The target is a helix-turn-helix transcriptional regulator from Actinomycetes, and the sequence used here may be just one domain of it. The site spans helices in its C-terminal half and the loop from which its acidic tail extends. The binder is an antibody Fv, numbered sequentially along VH and VL separately.

Target sequence: MSRLLAMIDEYRDAHGQPSDASIARAIGIAPQTLNSWRKRGMRKLPNQETLRELARFLKRSEADVLYAAGVDTGYIIETEADPAADAAEAG

Starting Fv: VH: QVQLQQSGPDVVRPGVSVKISCKGSGYNFTKYDLHWVKQSHAKSLEWIGVIDPSKGETKYNQKFKGKAAITVDKSSSTAYLELARLTSEDSAIYYCASSYNRGVLYYWGQGTSVTVSS VL: DIVLTQSPATLSVTPGDSVSLSCRASQTVDLTLHWYQQKSHESPRLLIKYALILQSGIPSRFSGSGSGTDFTLSINSVETEDFGMYFCQQSENNPLTFGAGTKLELK

In silico complex, binder last:
């Protein structure tokens, strides 16, 4: 599951299940865009304005949203928190 | 524990070459790009270049082409920086640094001081 | 080459002060701007990656902001261990480039 979509779903669960269409409108994206994220995943990091609006809407820091979206899209390649774990695996 | 262990300080005469080593341990050496960075006067940092240890591919700052050569020995998990025809302008601390992606320099060696003395 | 201009060159502060360090890029680097700390006689240490993200193990009093060309490193309530040099570095384009640094020193 997408890290960013999980943050959105957590918000929905805590706020009376607002529709994806209403969320998309609130953060300034087309409903089709959010629908595409759910069906096909995010292929590209959203622009900075969208990330900022997501952070504001979800009441999360911009860094948290950037990290989530970055990992989902491969902009940030998440390894284990320590490169040493990769070395143990290679050995 | 990730470690980049560099060779010791060099004091050399003008006109000779020096070869600095950087041995990586505690991580998968070939998964990370290895960069070299020059620090003059403990202030100004200049990127020299990078090597992809798995492929041996290098990229250089144009300023250091003809001055610097970066190589790697995968079997010993060691990268090298060779500096040619040294002058006093080459006196500096040289760092190796590892990058997972996008040029973020996650881990740095302890630095190697090169002093060019007449 | 992308030029990174850091200001001020020196900040003299008392522990407990909150400070902001500026880095301006000569052209957009999006979010590929990173911050490093270098204490006296040590190698640089990564503090903030991708303008905003605190590196693991770095105290939460450090934070980053900005995008494009204007970036800020903030330190909330400076501690004595924070004195030293701070460098920004961009990785949007080769060659990778660094700012000239800001020295944080005891007033």
């Amino acid at each position: 599951m997408s890290r960013l979509l999980a943050m959105i779903d957590e918000y929905r669960d805590a706020h009376g299940q607002p529709s994806d269409a209403s969320i998309a409108r609130a953060i300034g994206i087309a409903p089709q865009t959010l629908n595409s994220w759910r069906k096909r995943g995010m292929r590209k990091l959203p622009n900075q304005e969208t990330l900022r609006e997501l952070a504001r809407f979800l009441k999360r820091s911009e860094a948290d949203v950037l990290y989530a979206a970055g990992v989902d899209t491969g902009y940030i390649i998440e390894t284990e928190a320590d490169p040493a774990a990769d070395a143990a695996e290679a050995g | 524990q990730v470690q980049l262990q560099q060779s010791g300080p060099d004091v050399v005469r003008p006109g000779v070459s020096v070869k600095i080593s950087c041995k990586g341990s505690g991580y998968n050496f070939t998964k990370y790009d290895l960069h070299w960075v020059k620090q003059s006067h403990a202030k100004s940092l200049e990127w020299i270049g990078v090597i992809d240890p798995s492929k041996g591919e290098t990229k250089y700052n144009q300023k250091f082409k003809g001055k610097a050569a970066i190589t790697v020995d995968k079997s010993s998990s060691t990268a090298y920086l060779e500096l040619a025809r040294l002058t006093s302008e080459d006196s500096a601390i040289y760092y190796c640094a590892s990058s997972y992606n996008r040029g973020v320099l996650y881990y740095w060696g302890q630095g190697t001081s090169v002093t060019v003395s007449s | 080459d992308i030029v990174l201009t850091q200001s001020p060159a020196t900040l003299s502060v008392t522990p407990g002060d909150s400070v902001s360090l500026s880095c301006r890029a000569s052209q957009t680097v999006d979010l590929t701007l990173h911050w490093y700390q270098q204490k006296s006689h040590e190698s640089p240490r990564l503090l903030i990656k991708y303008a905003l993200i605190l590196q693991s193990g770095i105290p939460s009093r450090f934070s980053g902001s900005g995008s494009g060309t204007d970036f800020t490193l903030s330190i909330n309530s400076v501690e004595t261990e924070d004195f030293g040099m701070y460098f920004c570095q961009q990785s949007e384009n080769n060659p990778l480039t660094f700012g000239a640094g800001t020295k944080l020193e005891l007033k």

At the start, VL lies against target Gln48, Glu62, Ala63, Leu66 and Tyr67. Both chains meet the target loop around Tyr75, and VH reaches the tail at Pro83 and Asp86. All structures and outcomes here are model predictions, untested by experiment. Each design is compared with the parent sequence, meaning the best one so far.

## Design 1: VH G26P, N28D and R102Y

With VH G26P, N28D and R102Y, predicted binding comes out far weaker than for the parent sequence. VH Gly26 and Asn28 only graze the target's tail, while VH Arg102 lies against target Tyr75 and hydrogen-bonds to its backbone. The variant has no reliable pose, and the mutations cannot be judged separately.

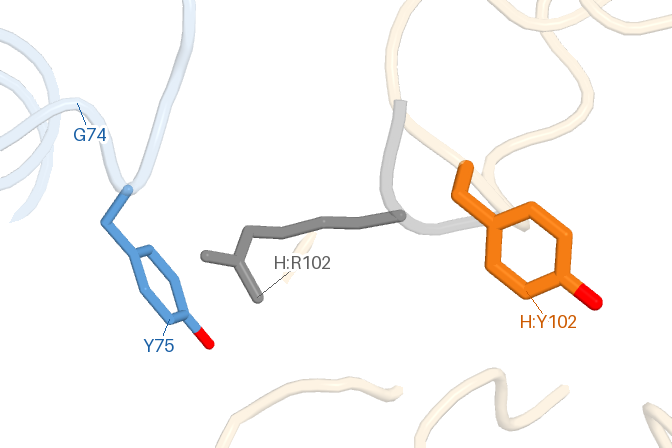
VH R102Y near target Gly74 and Tyr75, overlaid on the parent pose, with the old side chain gray, the new one orange and the target blue. Throughout, dashed lines are the polar contacts of just the one model drawn; the description keeps to bonds found in a majority of the models.

## Design 2: VH N101S

VH N101S leaves predicted affinity about unchanged. Serine touches target Ile77 as asparagine does, so a smaller polar residue seems sufficient for that contact. VH Lys31 gains a salt bridge to target Glu89 without evident benefit, and the parent sequence stays.

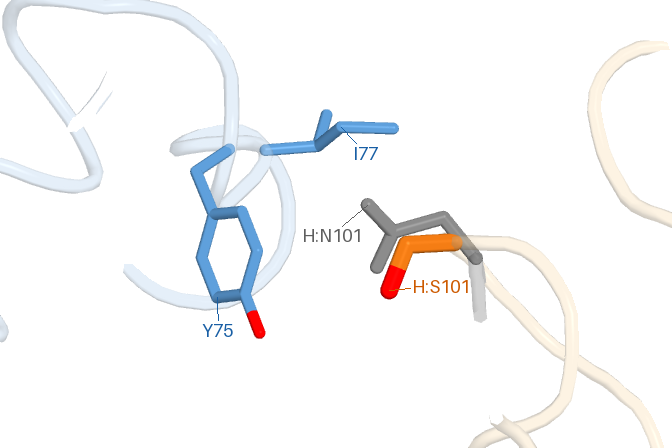
VH N101S with target Tyr75 and Ile77.

## Design 3: VL Y50F

VL Y50F is expected to raise affinity for the target. Both rings rest against target Tyr75 and Ile76, so the contacts alone do not explain the gain. Removing the hydroxyl may spare the cost of burying a polar group on a greasy surface. The mutation is carried forward.

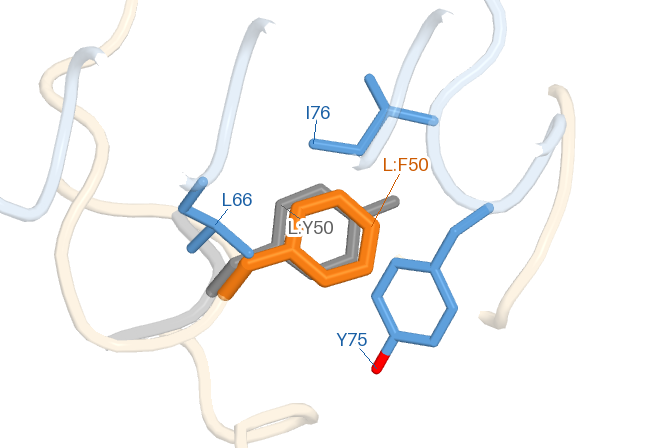
VL Y50F with target Leu66, Tyr75 and Ile76.

## Design 4: VH N28I

The VH N28I variant is predicted to be about as able to bind as the parent sequence. Asparagine brushes target Asp86, Ala87 and Ala90, whereas isoleucine settles against Glu89. A hydrophobic side chain probably gains little beside this acidic tail, and it is not kept.

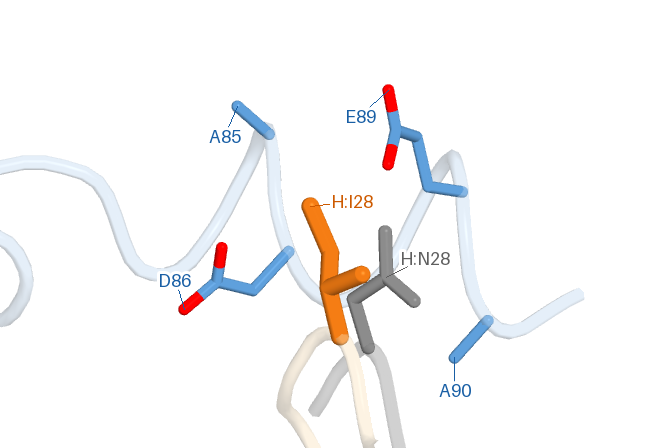
VH N28I with target Asp86, Glu89 and Ala90.

## Design 5: VL L52S

With VL L52S, modelled binding is far weaker. Leucine nestles against target Glu62, Ala63 and Leu66, and the serine variant cannot be placed with confidence. A short, polar side chain probably leaves this helical surface poorly covered.

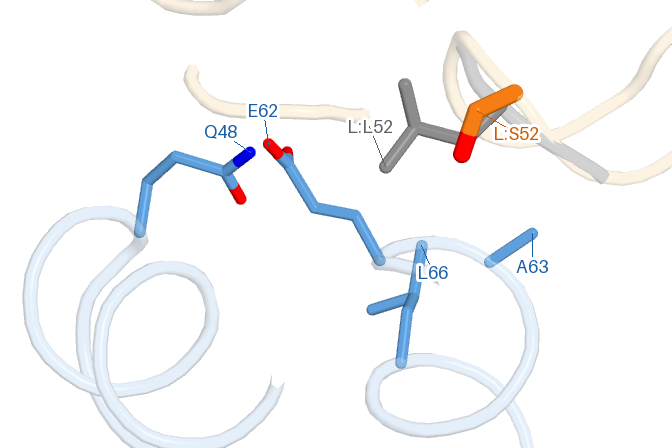
VL L52S overlaid on the parent pose, with target Glu62, Ala63 and Leu66.

## Design 6: VL L31Y

VL L31Y raises predicted affinity. Tyrosine keeps leucine's contacts with target Gln48 and Leu66, reaches Leu51 and hydrogen-bonds to Glu62. Its ring and hydroxyl seem to suit a hydrophobic patch with an acidic edge. Next door, VL Thr32 gains a hydrogen bond to target Tyr75. This becomes the parent sequence.

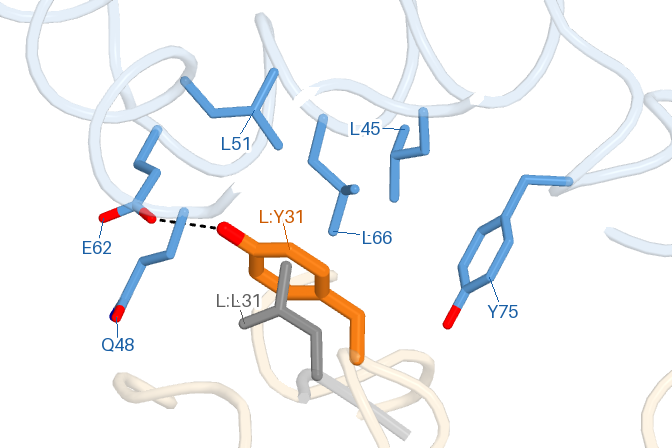
VL L31Y with target Gln48, Leu51, Glu62, Leu66 and Tyr75.

## Design 7: VH V104I

VH V104I is expected to leave affinity essentially intact. Neither side chain makes lasting contact with the target, which may explain the tolerance. VL Ile53 loses touch with target Leu66 at no apparent cost. The parent sequence stays.

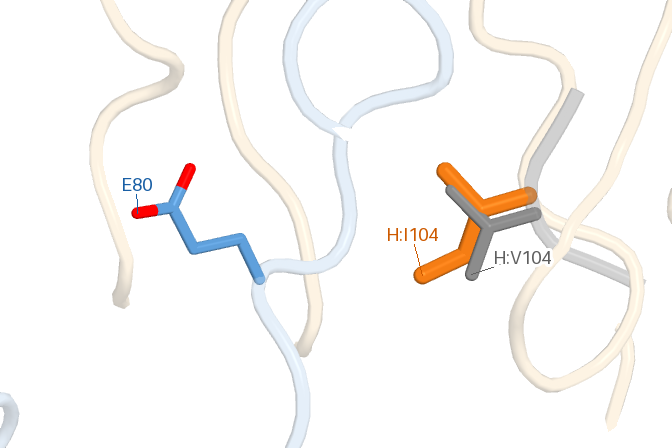
VH V104I with target Glu80.

## Design 8: VH R102I, VL Y31F and K49I

Together, VH R102I, VL Y31F and VL K49I are predicted to leave the Fv far less able to bind. VH Ile102 loses arginine's hold on target Tyr75, and VL Thr32 loses its hydrogen bond there. VL Phe31 keeps the packing but cannot hydrogen-bond to target Glu62. VL Ile49 gives up lysine's faint contact with target Ala81 and Asp82. The lost polar bonds are a plausible cause, though no mutation is isolated.

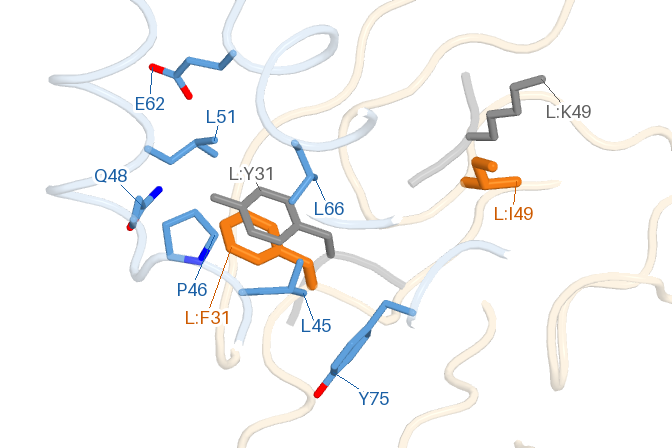
VL Y31F and K49I with target Gln48, Leu51, Glu62, Leu66 and Tyr75.

## Design 9: VL L52R

With VL L52R, predicted binding falls far below that of the parent sequence. Arginine might in principle pair with target Glu62, but no dependable pose emerges. A long, charged side chain seems a poor substitute for leucine against target Ala63 and Leu66.

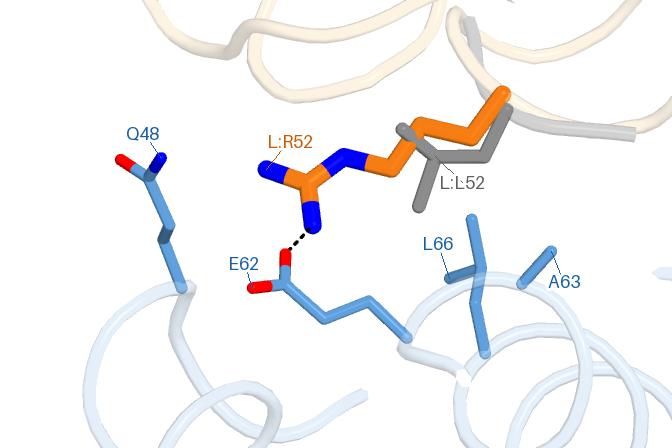
VL L52R with target Glu62, Ala63 and Leu66.

## Design 10: VH R102M, VL Y31F and T32Y

VH R102M with VL Y31F and T32Y lowers predicted affinity. VH Met102 and VL Tyr32 touch target Tyr75 without their predecessors' hydrogen bonds, and VL Phe31 lacks the bond to target Glu62. The pose shifts: VL Tyr32 and Phe50 meet target Leu45, while VH Asn101 leaves target Ile77 to bond with the Gly74 backbone. The new contacts apparently do not repay those lost.

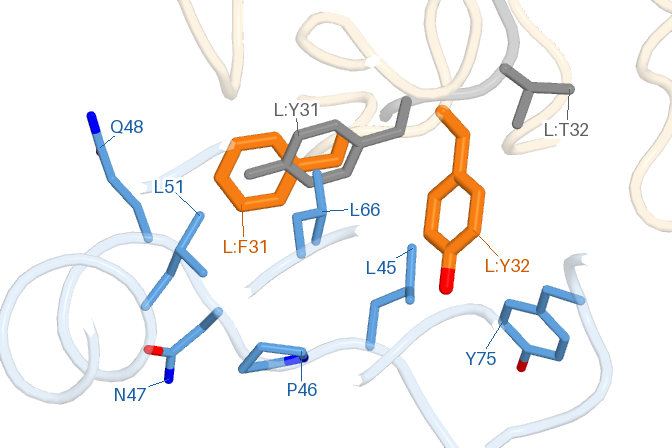
VL Y31F and T32Y with target Leu45, Gln48, Leu51, Leu66 and Tyr75.

## Design 11: VL I53D

VL I53D is expected to lower affinity sharply. Isoleucine lies against target Leu66 and Tyr67, while the aspartate variant has no trustworthy pose. Burying a charge on that nonpolar surface is likely to be costly.

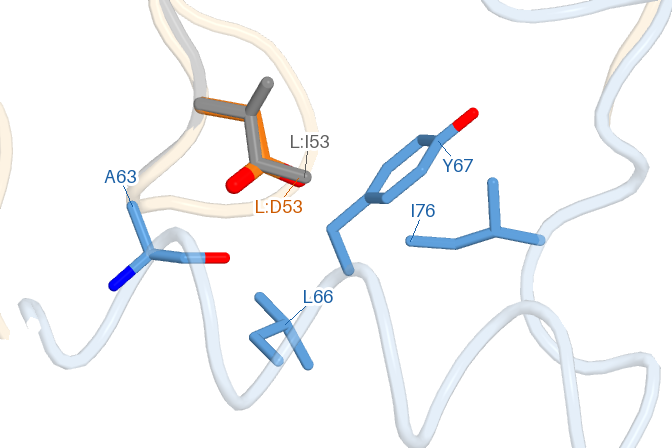
VL I53D overlaid on the parent pose, with target Leu66 and Tyr67.

## Design 12: VH Y100N, VL T32D and I53Q

The variant with VH Y100N, VL T32D and VL I53Q is predicted to be much less able to bind. In the parent sequence, VH Tyr100 covers target Ile77 and Glu80, VL Thr32 bonds to target Tyr75, and VL Ile53 meets target Leu66 and Tyr67. The variant's placement is uncertain. The result fits a nonpolar preference at VL 53, but any of the mutations could be responsible.

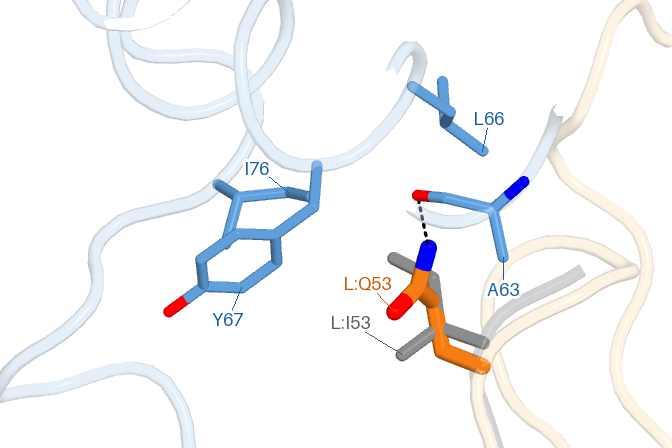
VL I53Q with target Leu66 and Tyr67.

## Design 13: VL L52G

With VL L52G, computed binding comes out far weaker. Glycine only skims target Ala63 and loses leucine's contacts with Glu62 and Leu66. The missing side chain probably leaves a gap and may also loosen the binder loop.

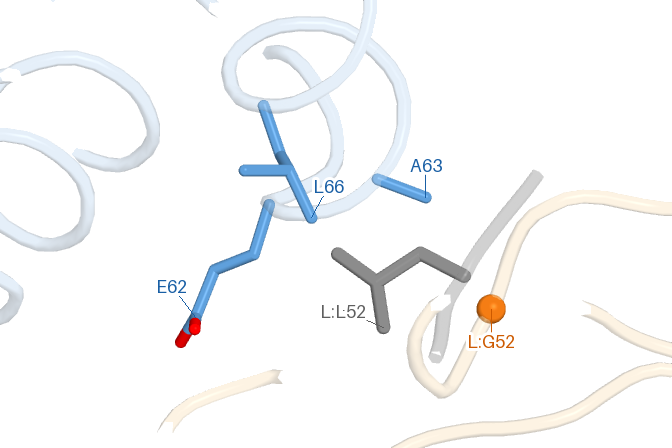
VL L52G with target Glu62, Ala63 and Leu66.

## Design 14: VL Y31K

VL Y31K greatly lowers predicted affinity. Lysine makes only glancing contact with target Gln48, Glu62, Leu66 and Tyr75, replacing tyrosine's close packing and hydrogen bond. VL Ser67 also loses its bond to target Gln48. A positive charge near target Glu62 does not seem to make up for the ring.

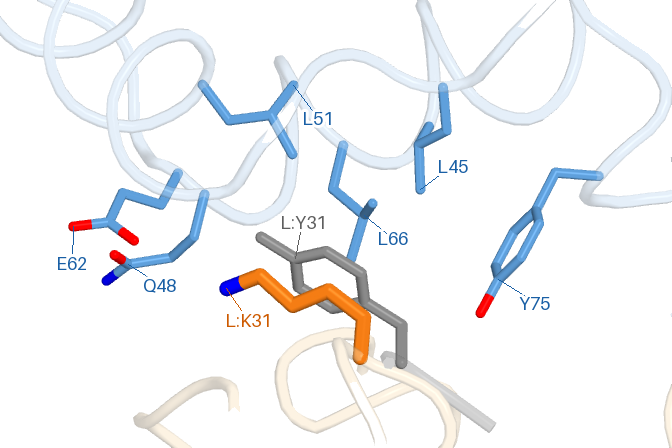
VL Y31K with target Gln48, Leu51, Glu62, Leu66 and Tyr75.

## Design 15: VL L52F

VL L52F is expected to reduce affinity steeply. Leucine's fit against target Glu62, Ala63 and Leu66 gives way to an unresolved pose. Phenylalanine is also hydrophobic, so alongside the serine, arginine and glycine results, this suggests that size and shape matter too.

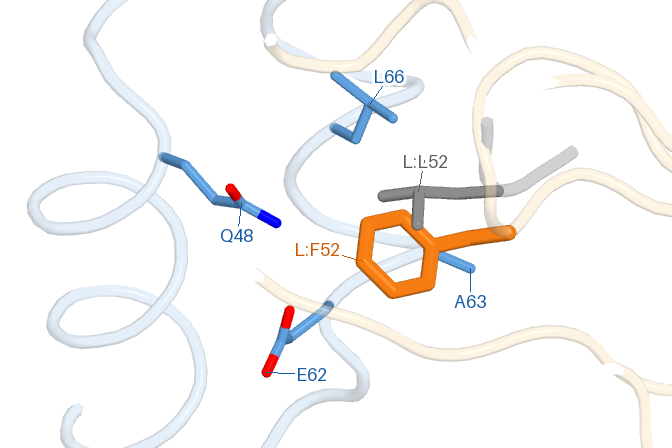
VL L52F with target Glu62, Ala63 and Leu66.

## Design 16: VH R102K and V104P, VL F50Y

Combining VH R102K, VH V104P and VL F50Y is predicted to leave the Fv less able to bind. VH Lys102 does not keep arginine's contact with target Tyr75, and VH Asn101 leaves target Ile77. VH Pro104, like valine, stays clear of the target but may reshape its own loop. VL Tyr50 keeps the ring contacts and adds a hydrogen bond to the target Tyr75 backbone. Design 3 favors phenylalanine there, but the loss cannot be assigned to one mutation.

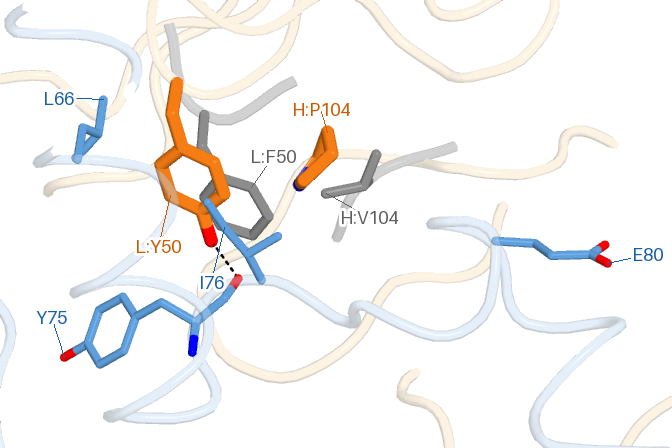
VL F50Y and VH V104P with target Tyr75, Ile76 and Glu80.

## Design 17: VH N101Q

With VH N101Q, predicted binding comes out stronger. Both residues touch target Ile77. A hydrogen bond from the binder backbone to target Glu80 disappears, but glutamine bonds to the Ile77 backbone, probably because it reaches farther than asparagine or serine. This becomes the parent sequence.

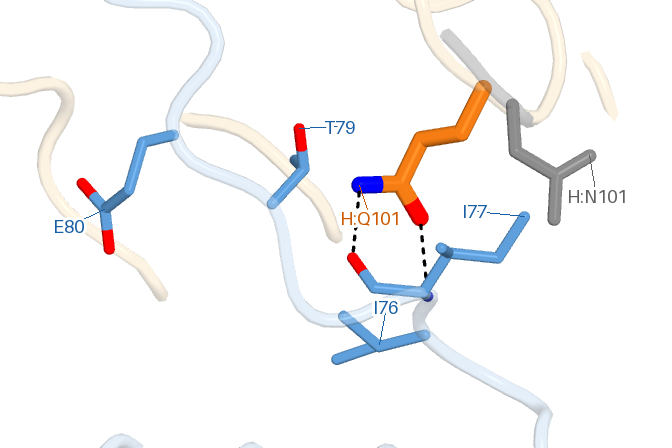
VH N101Q with target Ile77 and Glu80.

## Design 18: VH R102K and Y106R, VL D30E

VH R102K and Y106R with VL D30E raise predicted affinity. VH Lys102 keeps arginine's hydrogen bonds to the target Gly74 and Tyr75 backbone, though not its packing. VL Glu30 rests against target Tyr75, which aspartate only brushes. VH Arg106 loses tyrosine's faint contact with target Thr79, and VH Tyr32 gains a hydrogen bond to target Glu80. No mutation can take sole credit, and the contrast with design 16 suggests that lysine's fit depends on its surroundings. All three are kept.

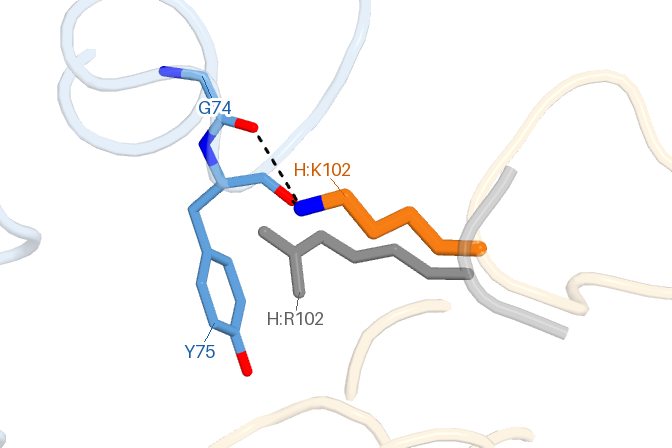
VH R102K with target Gly74 and Tyr75.

## What the target favors

Design 18 is the best overall, with far stronger predicted binding than the start and a confidently modelled interface. It carries VH N101Q, R102K and Y106R, and VL D30E, L31Y and Y50F.

Final Fv: VH: QVQLQQSGPDVVRPGVSVKISCKGSGYNFTKYDLHWVKQSHAKSLEWIGVIDPSKGETKYNQKFKGKAAITVDKSSSTAYLELARLTSEDSAIYYCASSYQKGVLRYWGQGTSVTVSS VL: DIVLTQSPATLSVTPGDSVSLSCRASQTVEYTLHWYQQKSHESPRLLIKFALILQSGIPSRFSGSGSGTDFTLSINSVETEDFGMYFCQQSENNPLTFGAGTKLELK

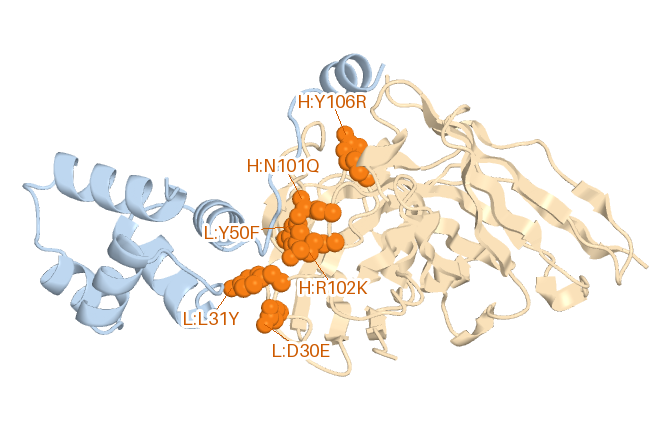
The final complex, with the target pale blue, the binder pale orange and the side chains that differ from the start as orange spheres.

The predictions favor close-fitting VL side chains around target Leu66. VL 52 prefers leucine to every replacement tried, and VL 53 appears to need a nonpolar residue such as isoleucine against target Tyr67. Tyrosine suits VL 31, where it covers target Leu51 and Leu66 and bonds to Glu62. Phenylalanine suits VL 50, against target Tyr75 and Ile76.

Along the target loop, the predictions favor hydrogen-bond donors: glutamine at VH 101 for the Ile77 backbone and, less certainly, lysine or arginine at VH 102 for the Gly74 and Tyr75 backbone. The best design also keeps VL Thr32 bonded to target Tyr75, VH Tyr100 against target Thr79, and VH Lys31 paired with target Asp86 and Glu89.

The models argue against shrinking or enlarging VL Leu52, placing charge at VL 31, 52 or 53, and trading several hydrogen bonds for hydrophobic contact at once. Isoleucine at VH 28 or 104 brings no predicted gain.